Swapping side chains on a minibinder against a DUF934 protein

The target is a DUF934 domain-containing protein from Paracoccaceae, possibly just one domain of it. The binder has 70 residues and presents a beta sheet to a site made of loops and helices. Nothing here is measured: all structures and binding effects are computed predictions.

Target sequence: MAVLVTDSGFRPDDWRHGYVPLAALSALPDLTGPAAVDLSAPVLSRDDWARLCVALPRLSLIRVRLRHFGDMQALDLARAIRAHGYARRLRAHGAVLAQAYTLVRRAGFDEVELDRDQARRQPPEHWHNNPAWQPRSRLTAR

Starting binder: HKGRIIMVIISKFDDTYYLSEITDDDELTNREISKKEAKRIVKELLESDEDKDLQVELYNSDTGESKRVR

Structure prediction before any mutation:
């Protein structure tokens, strides 16, 4: 069971609607309810980027994978998504350390998803001692 | 406007090693390094008494294991 890390601490993953693959974003108008996309590749083709941008107003959650620690391309993707007006949930997962939480937040992520082993290795106190940890939850409450 | 480096991460993903640096104003740099270079950098950082507040971590992106070594 996955765990979410936010400015408010650890909580269970509350997303129950699954993820639409990027290639299937054209099907979003046919779906009822909240929709999310999972972006496992940090560099999108021009066509995929255009497809994502068209979908931004409909998406409630975008998940971006950091393939390794220091995955600058994944951070740049998050910045580009925010720069194009996406204001809802943006989730990081993969190679995320608590020490980089502030960097992940500054790239535009609202939350970090941890698997069970990651959460055990990085208990809540690892995340709250970051000096840049602050109450910017109003930017993430959209 | 470049901040002071407060944390260094030497990490591995697959057969590739990375040197990451985090500054006190929350900027991240990341570059690919060789295994030989990674070993040399770790040794130099562990042998240096300069900058007592610098944190140094080893991280394996394949396993998720991390270890603070300084």
């Amino acid at each position: 069971m996955a765990v979410l890390v936010t400015d408010s601490g650890f909580r269970p993953d509350d997303w129950r609607h699954g993820y639409v693959p990027l290639a299937a974003l054209s099907a979003l108008p046919d779906l009822t309810g909240p929709a999310a996309v999972d972006l496992s590749a940090p560099v999108l083709s021009r066509d995929d980027w255009a497809r994502l941008c068209v979908a931004l107003p409909r998406l409630s959650l975008i998940r971006v994978r950091l393939r390794h620690f220091g995955d600058m391309q994944a951070l740049d993707l998050a910045r580009a998504i925010r720069a194009h007006g996406y204001a809802r949930r943006l989730r990081a997962h993969g190679a995320v350390l608590a020490q980089a939480y502030t960097l992940v937040r500054r790239a535009g992520f609202d939350e970090v998803e941890l698997d069970r082993d990651q959460a055990r290795r990085q208990p809540p106190e690892h995340w709250h001692n970051n000096p840049a940890w602050q109450p910017r939850s109003r930017l993430t409450a959209r | 406007h470049k901040g002071r480096i407060i944390m260094v991460i030497i990490s591995k993903f697959d057969d590739t090693y990375y040197l990451s640096e985090i500054t006190d104003d929350d900027e991240l740099t990341n570059r690919e390094i060789s295994k030989k270079e990674a070993k040399r950098i770790v040794k130099e950082l562990l042998e240096s008494d300069e900058d007592k507040d610098l944190q140094v971590e080893l991280y394996n992106s394949d396993t998720g294991e991390s270890k603070r070594v300084r």

The site includes the target's loops at Arg67 to Gly70 and around Leu97 and Gln99, a helix carrying Thr102, Leu103 and Arg106, and the region around Arg121. Each variant is compared with its parent, the best design so far, which stays in place unless beaten. Swapped residues are always the binder's.

Variant 1. The predicted verdict on arginine in place of Tyr18, valine in place of Ile22 and serine in place of Glu65 is greatly reduced binding. In the parent, Tyr18 rests against target His68, Ile22 meets target Leu103, and Glu65 grazes target Arg121. The variant has no reliable placement, so its contacts are unknown. Losing an aromatic ring and some nonpolar bulk may contribute.

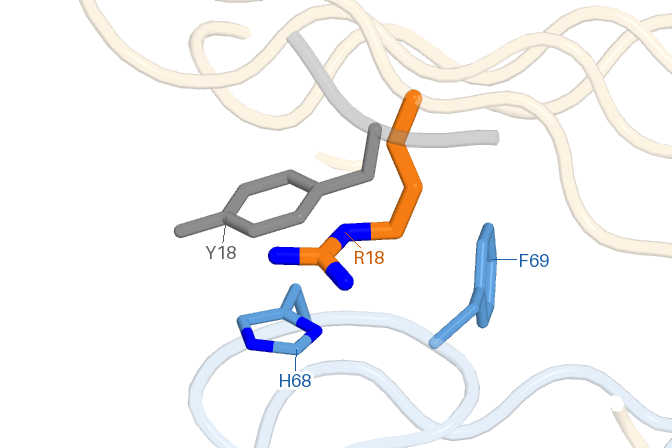
Arginine in place of Tyr18 near target His68 and Phe69, with the old side chain gray, the new one orange and target residues blue. In every panel, a dashed line is a polar contact in that particular model; only those that persist from model to model count as bonds in the text.

Variant 2. As long as tyrosine in place of Asp26, asparagine in place of Gly64 and proline in place of Ser66 are included, the binder is predicted to outbind its parent by a wide margin. Tyr26 gives up aspartate's salt bridge to target Arg106 but still lies against that residue and Thr102, where a broad ring may fit well. Asn64 reaches target Gln118 and Pro66 meets target Gln122, whereas their predecessors only brushed the target. No swap can take sole credit, and all three pass into the new parent.

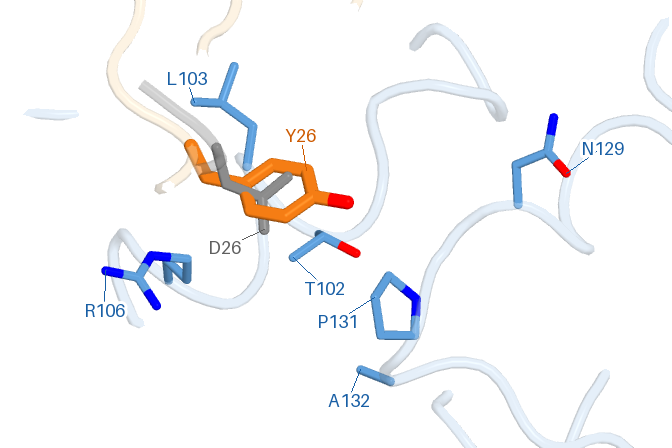
Tyrosine in place of Asp26 near target Thr102, Leu103 and Arg106.

Variant 3. With methionine in place of Tyr18, alanine in place of Glu65 and lysine in place of Arg68, the modelled grip is far looser than before. No dependable binding arrangement emerges. The swaps remove the ring beside target His68 and the acid now resting on target Arg121, either of which could matter. The binder's Arg68 only skims target Asn129 in the parent.

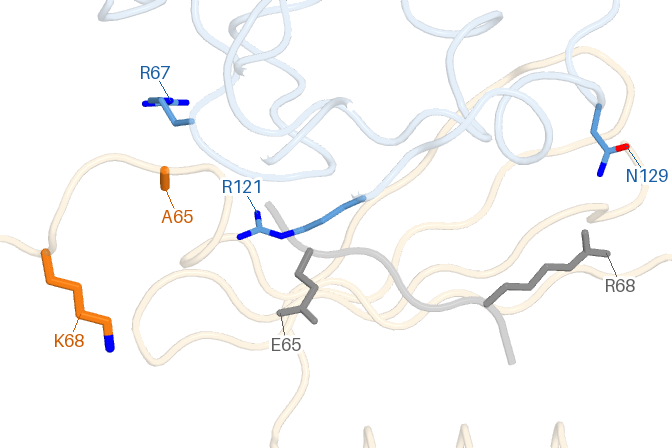
Alanine in place of Glu65 and lysine in place of Arg68, overlaid on the parent's pose near target Arg67, Arg121 and Asn129.

Variant 4. Given tryptophan in place of Phe13, aspartate in place of Tyr26 and phenylalanine in place of Glu57, the binder is predicted to underperform its parent. Trp13 extends beyond target His68 to Phe69 and Ala95, but the binder shifts and its Tyr59 loses those same two partners. Asp26 keeps target Arg106 but loses Thr102, while Phe57 drops target Leu97 and the hydrogen bond to Gln99. A larger ring may simply displace a useful neighbor.

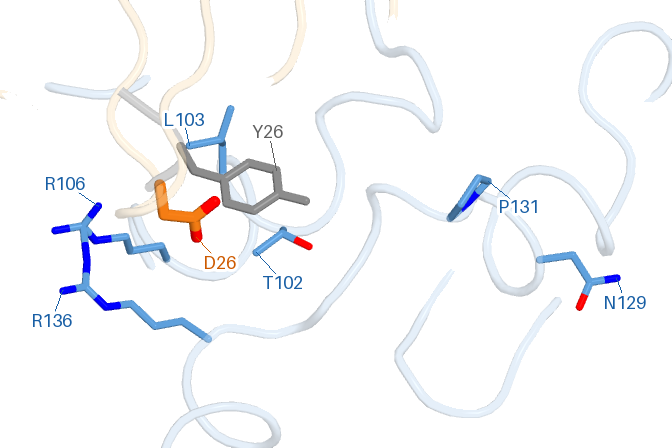
Aspartate in place of Tyr26 near target Thr102, Leu103 and Arg106.

Variant 5. Checked in silico, phenylalanine in place of Leu28, arginine in place of Ser61 and aspartate in place of Glu65 look like a major downgrade, with no clear docking position. Leu28 normally nestles among target Gly70, Met72 and Leu103, while Ser61 touches target His68 and hydrogen-bonds to the Phe69 backbone. Bulkier residues may crowd both spots, and aspartate has less reach toward target Arg121.

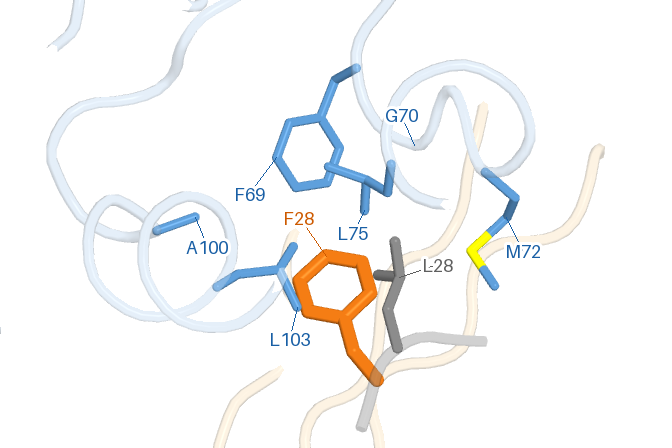
Phenylalanine in place of Leu28, overlaid on the parent's pose near target Gly70, Met72 and Leu103.

Variant 6. For this binder, phenylalanine in place of Ile9, tyrosine in place of Phe13 and serine in place of Asp25 are predicted to hinder binding severely. Phe9 retains target Phe69 and Leu97, Tyr13 adds target Arg67 to His68, and Ser25 keeps the backbone hydrogen bond to target Arg106. The losses lie elsewhere: binder Ser20 leaves target Phe69, and binder Tyr59 loses target Leu97 and its hydrogen bond to the Val96 backbone. Crowding by Phe9 is one possible cause.

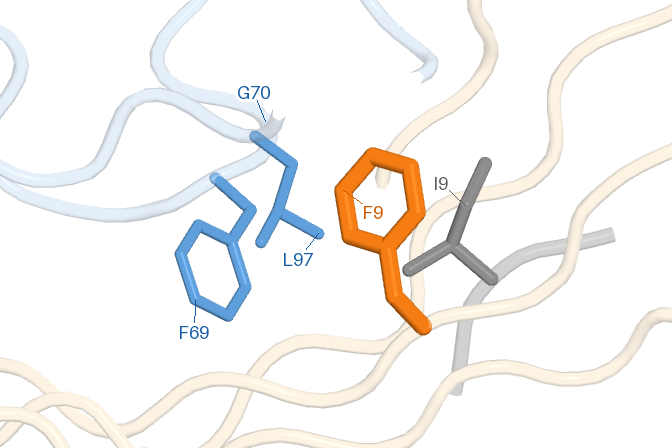
Phenylalanine in place of Ile9 near target Phe69, Gly70 and Leu97.

Variant 7. The computed verdict on isoleucine in place of Glu21, aspartate in place of Tyr26 and phenylalanine in place of Leu28 is sharply reduced binding, and the placement is uncertain. Glu21 has no lasting target contact. Suspicion therefore falls on the third strand, which loses its ring against target Thr102 and gains bulk beside target Met72.

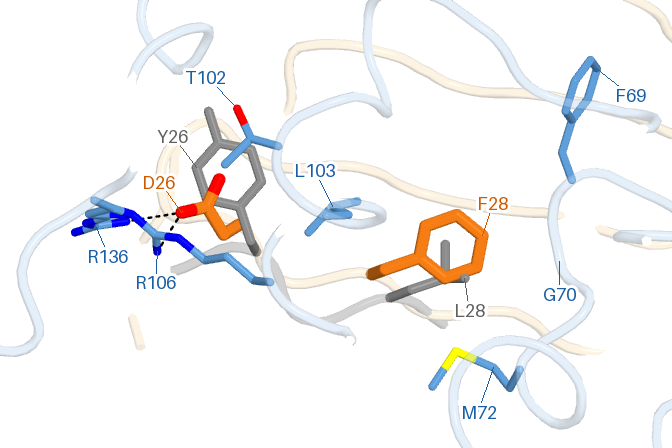
Phenylalanine in place of Leu28 and aspartate in place of Tyr26 near target Met72, Thr102, Leu103 and Arg106.

Variant 8. As long as it carries alanine in place of Leu28, asparagine in place of Pro66 and glutamine in place of Arg68, the binder is expected to fall far short of its parent. It finds no settled position. Alanine probably cannot fill leucine's space against target Met72 and Leu103, and asparagine removes the rigid ring beside target Gln122.

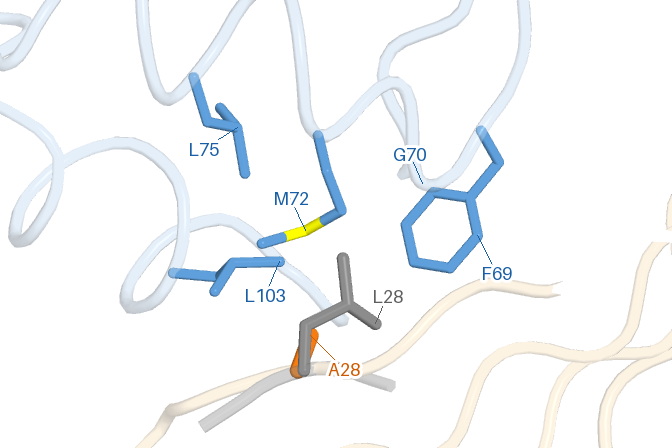
Alanine in place of Leu28 near target Gly70, Met72 and Leu103.

Variant 9. With leucine in place of Met7, leucine in place of Phe13 and methionine in place of Ile22, the predicted grip is looser than before. Met22 sits more firmly against target Ala100 and Leu103, and Leu13 adds target Arg67. However, Leu7 only grazes target Gln99, which methionine lay against, and binder Tyr59 loses target Phe69 and its bond to the Val96 backbone. The central losses seem to outweigh the gains.

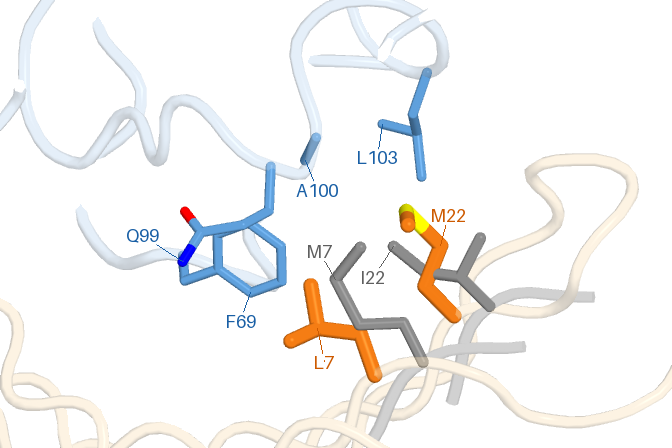
Methionine in place of Ile22 and leucine in place of Met7 near target Phe69, Gln99, Ala100 and Leu103.

Variant 10. Given lysine in place of Thr16, asparagine in place of Asp51 and glutamine in place of Arg68, the modelled binder badly underperforms its parent and cannot be placed reliably. The contacts do not explain this: Thr16 and Asp51 have no steady target partner, and Arg68 merely brushes target Asn129.

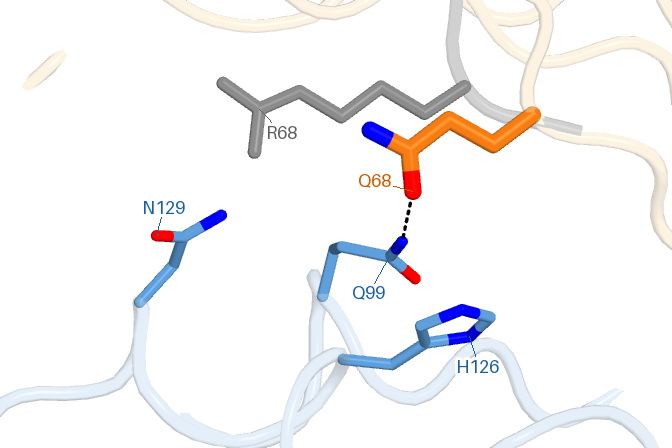
Glutamine in place of Arg68 near target Gln99, His126 and Asn129.

Variant 11. Checked in silico, phenylalanine in place of both Tyr18 and Tyr26, with proline in place of Glu65, looks like a steep downgrade. Phe18 keeps target His68, and Phe26 spreads across target Thr102, Leu103, Asn130 and Pro131. But Pro65 leaves target Arg121, and binder Glu57 loses target Leu97 and its hydrogen bond to Gln99. Proline lacks both a charge and a backbone NH, so it may unsettle this strand.

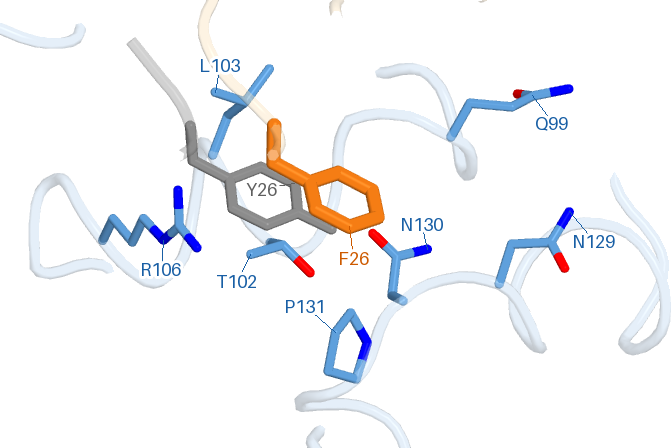
Phenylalanine in place of Tyr26 near target Thr102, Leu103, Asn130 and Pro131.

Variant 12. For this binder, phenylalanine in place of Met7, leucine in place of Ile9 and phenylalanine in place of Tyr18 are predicted to hinder binding greatly, leaving its position unresolved. The original residues meet target Gln99, Phe69 with Leu97, and His68, respectively. The replacements are all hydrophobic, which suggests that shape matters here as well as greasiness.

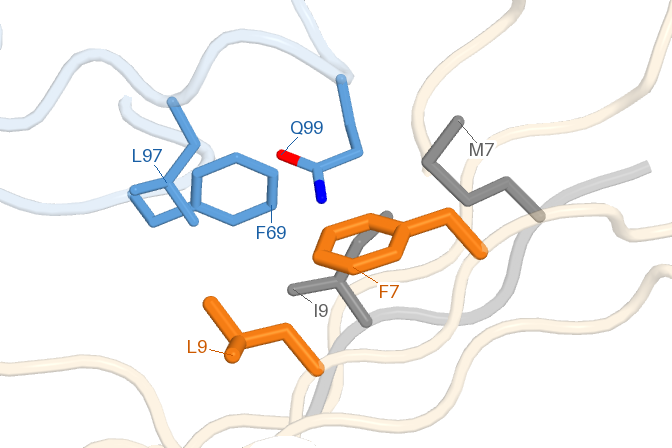
Phenylalanine in place of Met7 and leucine in place of Ile9 near target Phe69, Leu97 and Gln99.

Variant 13. The predicted verdict on glycine in place of Ser20, phenylalanine in place of Tyr26 and histidine in place of Tyr59 is much weaker binding, without a trustworthy placement. Ser20 and Tyr59 both touch target Phe69, and Tyr59 also spans target Ala95 and Leu97. Histidine may be too short to cover that surface and reach the target's Val96 backbone, while glycine tends to destabilize strands.

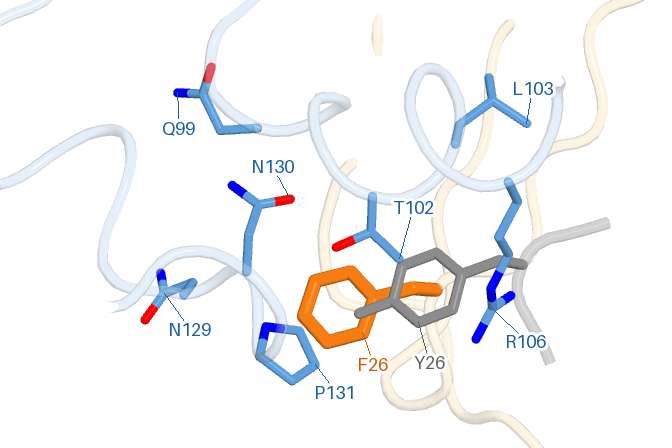
Phenylalanine in place of Tyr26 near target Thr102, Leu103 and Arg106.

Variant 14. As long as threonine in place of Ile9 and arginine in place of both Tyr26 and Glu65 are included, the binder is expected to trail its parent by far. No stable placement appears. The new arginines occupy positions facing target Arg106 and Arg121, so charge repulsion is plausible. Threonine also brings a hydroxyl to the nonpolar target pair Phe69 and Leu97.

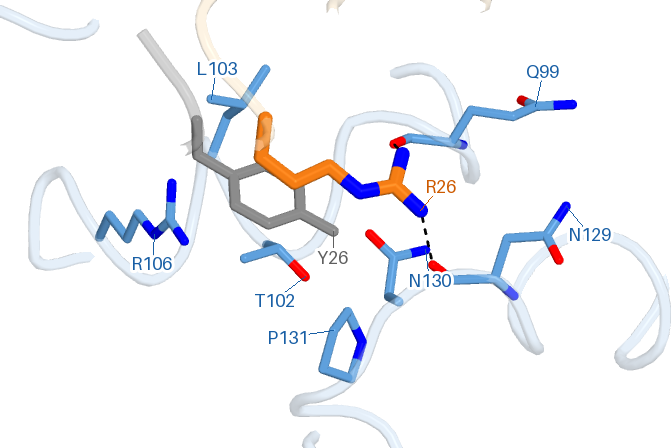
Arginine in place of Tyr26 near target Thr102, Leu103 and Arg106.

Variant 15. With aspartate in place of Tyr26, phenylalanine in place of Leu28 and alanine in place of Ser61, the computed grip is far looser, and the docking is again uncertain. The first two swaps repeat those of variant 7, strengthening suspicion of that pair. Alanine also removes a hydroxyl that probably makes the bond to the target's Phe69 backbone.

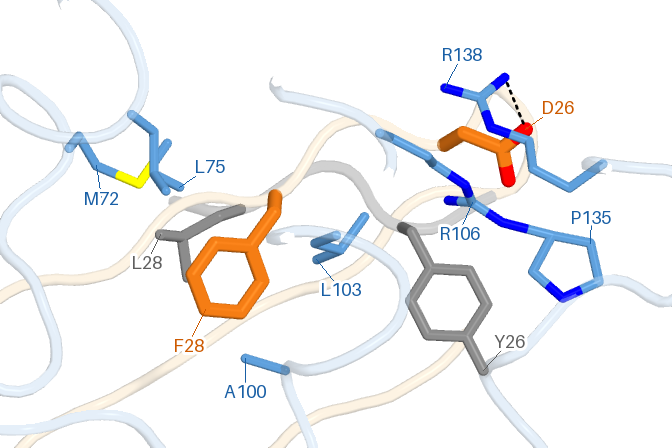
Phenylalanine in place of Leu28 and aspartate in place of Tyr26 near target Met72, Leu103 and Arg106.

Variant 16. Given asparagine in place of Met7, leucine in place of Ile9 and tryptophan in place of Asn30, the binder is predicted to underperform its parent heavily, with no clear position on the target. Asn30 lies against target Gly70, where tryptophan may lack room. Asparagine at position 7 offers less surface to target Gln99.

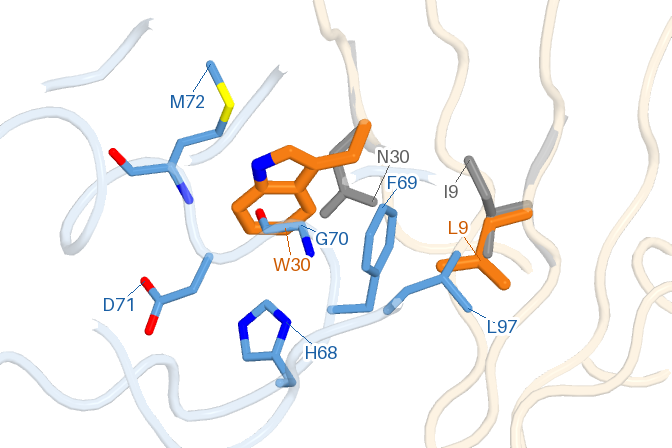
Tryptophan in place of Asn30 and leucine in place of Ile9, overlaid on the parent's pose near target Phe69, Gly70 and Leu97.

Variant 17. Checked in silico, tyrosine in place of Asn30, valine in place of Tyr59 and tryptophan in place of Asn64 look like a large downgrade, with no convincing placement. Big rings replace the compact amides beside target Gly70 and Gln118. Valine, meanwhile, cannot reproduce tyrosine's reach or a side-chain hydrogen bond to the target's Val96 backbone.

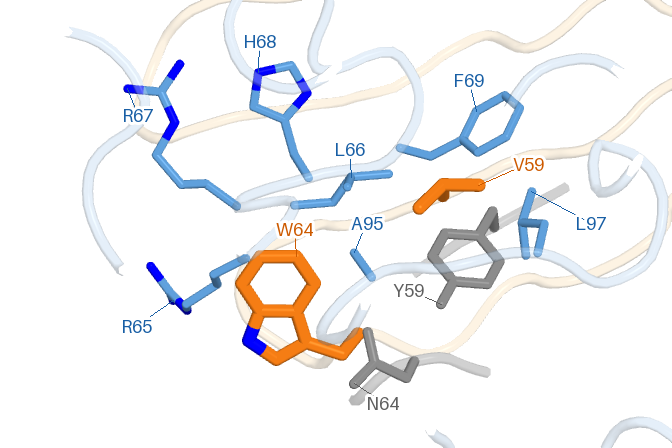
Tryptophan in place of Asn64 and valine in place of Tyr59 near target Phe69, Ala95 and Leu97.

Variant 18. For this binder, phenylalanine in place of Tyr18, methionine in place of Leu28 and proline in place of Glu57 are predicted to hinder binding strongly. The arrangement is too uncertain to read. Proline may disrupt the strand facing target Leu97 and Gln99, so the milder swaps beside target His68 and Met72 cannot be judged alone.

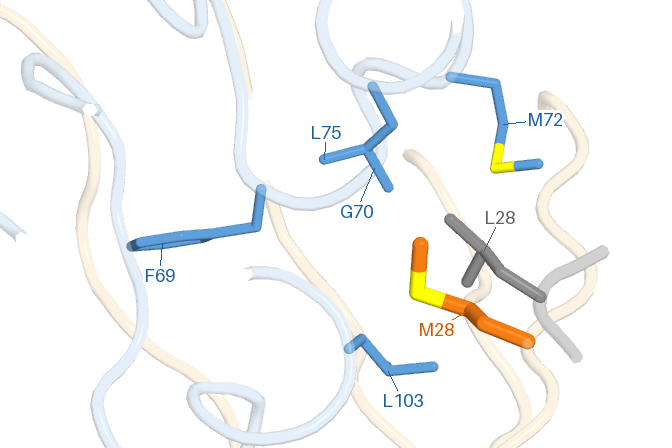
Methionine in place of Leu28 near target Gly70, Met72 and Leu103.

Variant 19. The predicted verdict on valine in place of Ile9, lysine in place of Gln55 and tyrosine in place of Glu57 is greatly improved binding. Val9 keeps target Phe69 but releases Leu97. Tyr57 covers target Leu97 and Gln99 without glutamate's hydrogen bond, and Lys55 gives up glutamine's contacts with target Gln99 and Asn129. Binder Pro66 gains target Arg121. The contacts alone do not explain the gain, though the smaller valine may make room for a ring better suited to target Leu97. All three swaps are kept.

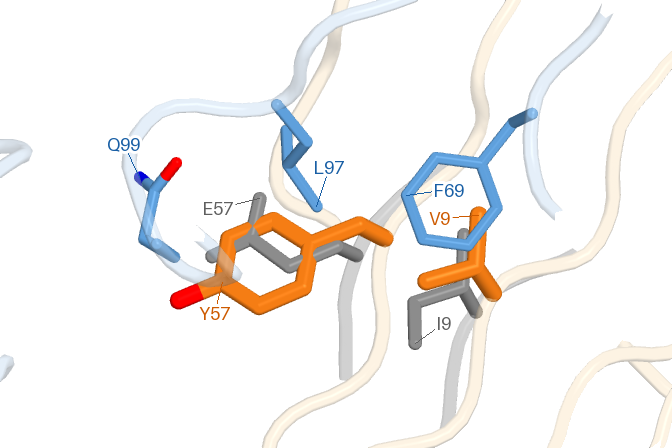
Tyrosine in place of Glu57 and valine in place of Ile9 near target Phe69, Leu97 and Gln99.

Variant 19, which also carries the swaps of variant 2, is the best design overall. It is predicted to bind far better than the start, with a confidently modelled interface.

Final binder: HKGRIIMVVISKFDDTYYLSEITDDYELTNREISKKEAKRIVKELLESDEDKDLKVYLYNSDTNEPKRVR

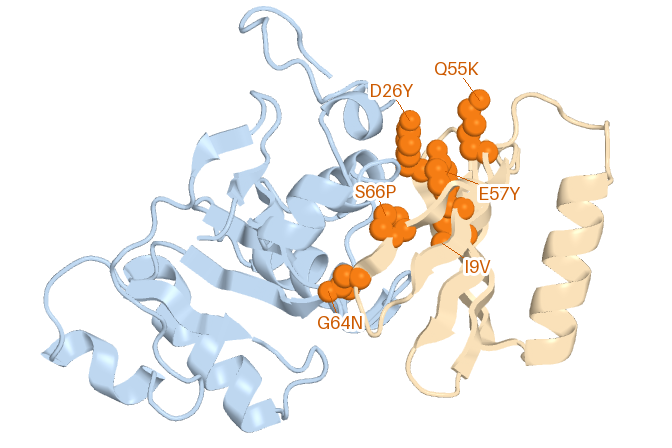
The whole final complex, with the target pale blue, the binder pale orange and side chains that differ from the start as orange spheres.

Because swaps always come in groups, preferences at single positions are inferences. The predictions favor a close-fitting nonpolar center over target Phe69 and Leu97, supplied by a small branched residue at binder position 9 and tyrosines at 57 and 59, with Tyr59 also bonding to the target's Val96 backbone. Around it, they favor the binder's Phe13 and Tyr18 against target His68, Met7 against target Gln99, Leu28 against target Met72 and Leu103, and Tyr26 against target Thr102.

Compact polar residues at binder positions 20, 30 and 61 suit the target's His68 to Gly70 loop. Binder Asn64, Glu65 and Pro66 meet the target's Gln118 to Gln122 stretch, where Glu65 forms a salt bridge with Arg121 in the final model. The predictions argue against extra bulk at binder positions 9, 28, 30 and 61, smaller residues at 28 or 59, proline at 57 or 65, and positive charge facing the target's Arg106 and Arg121.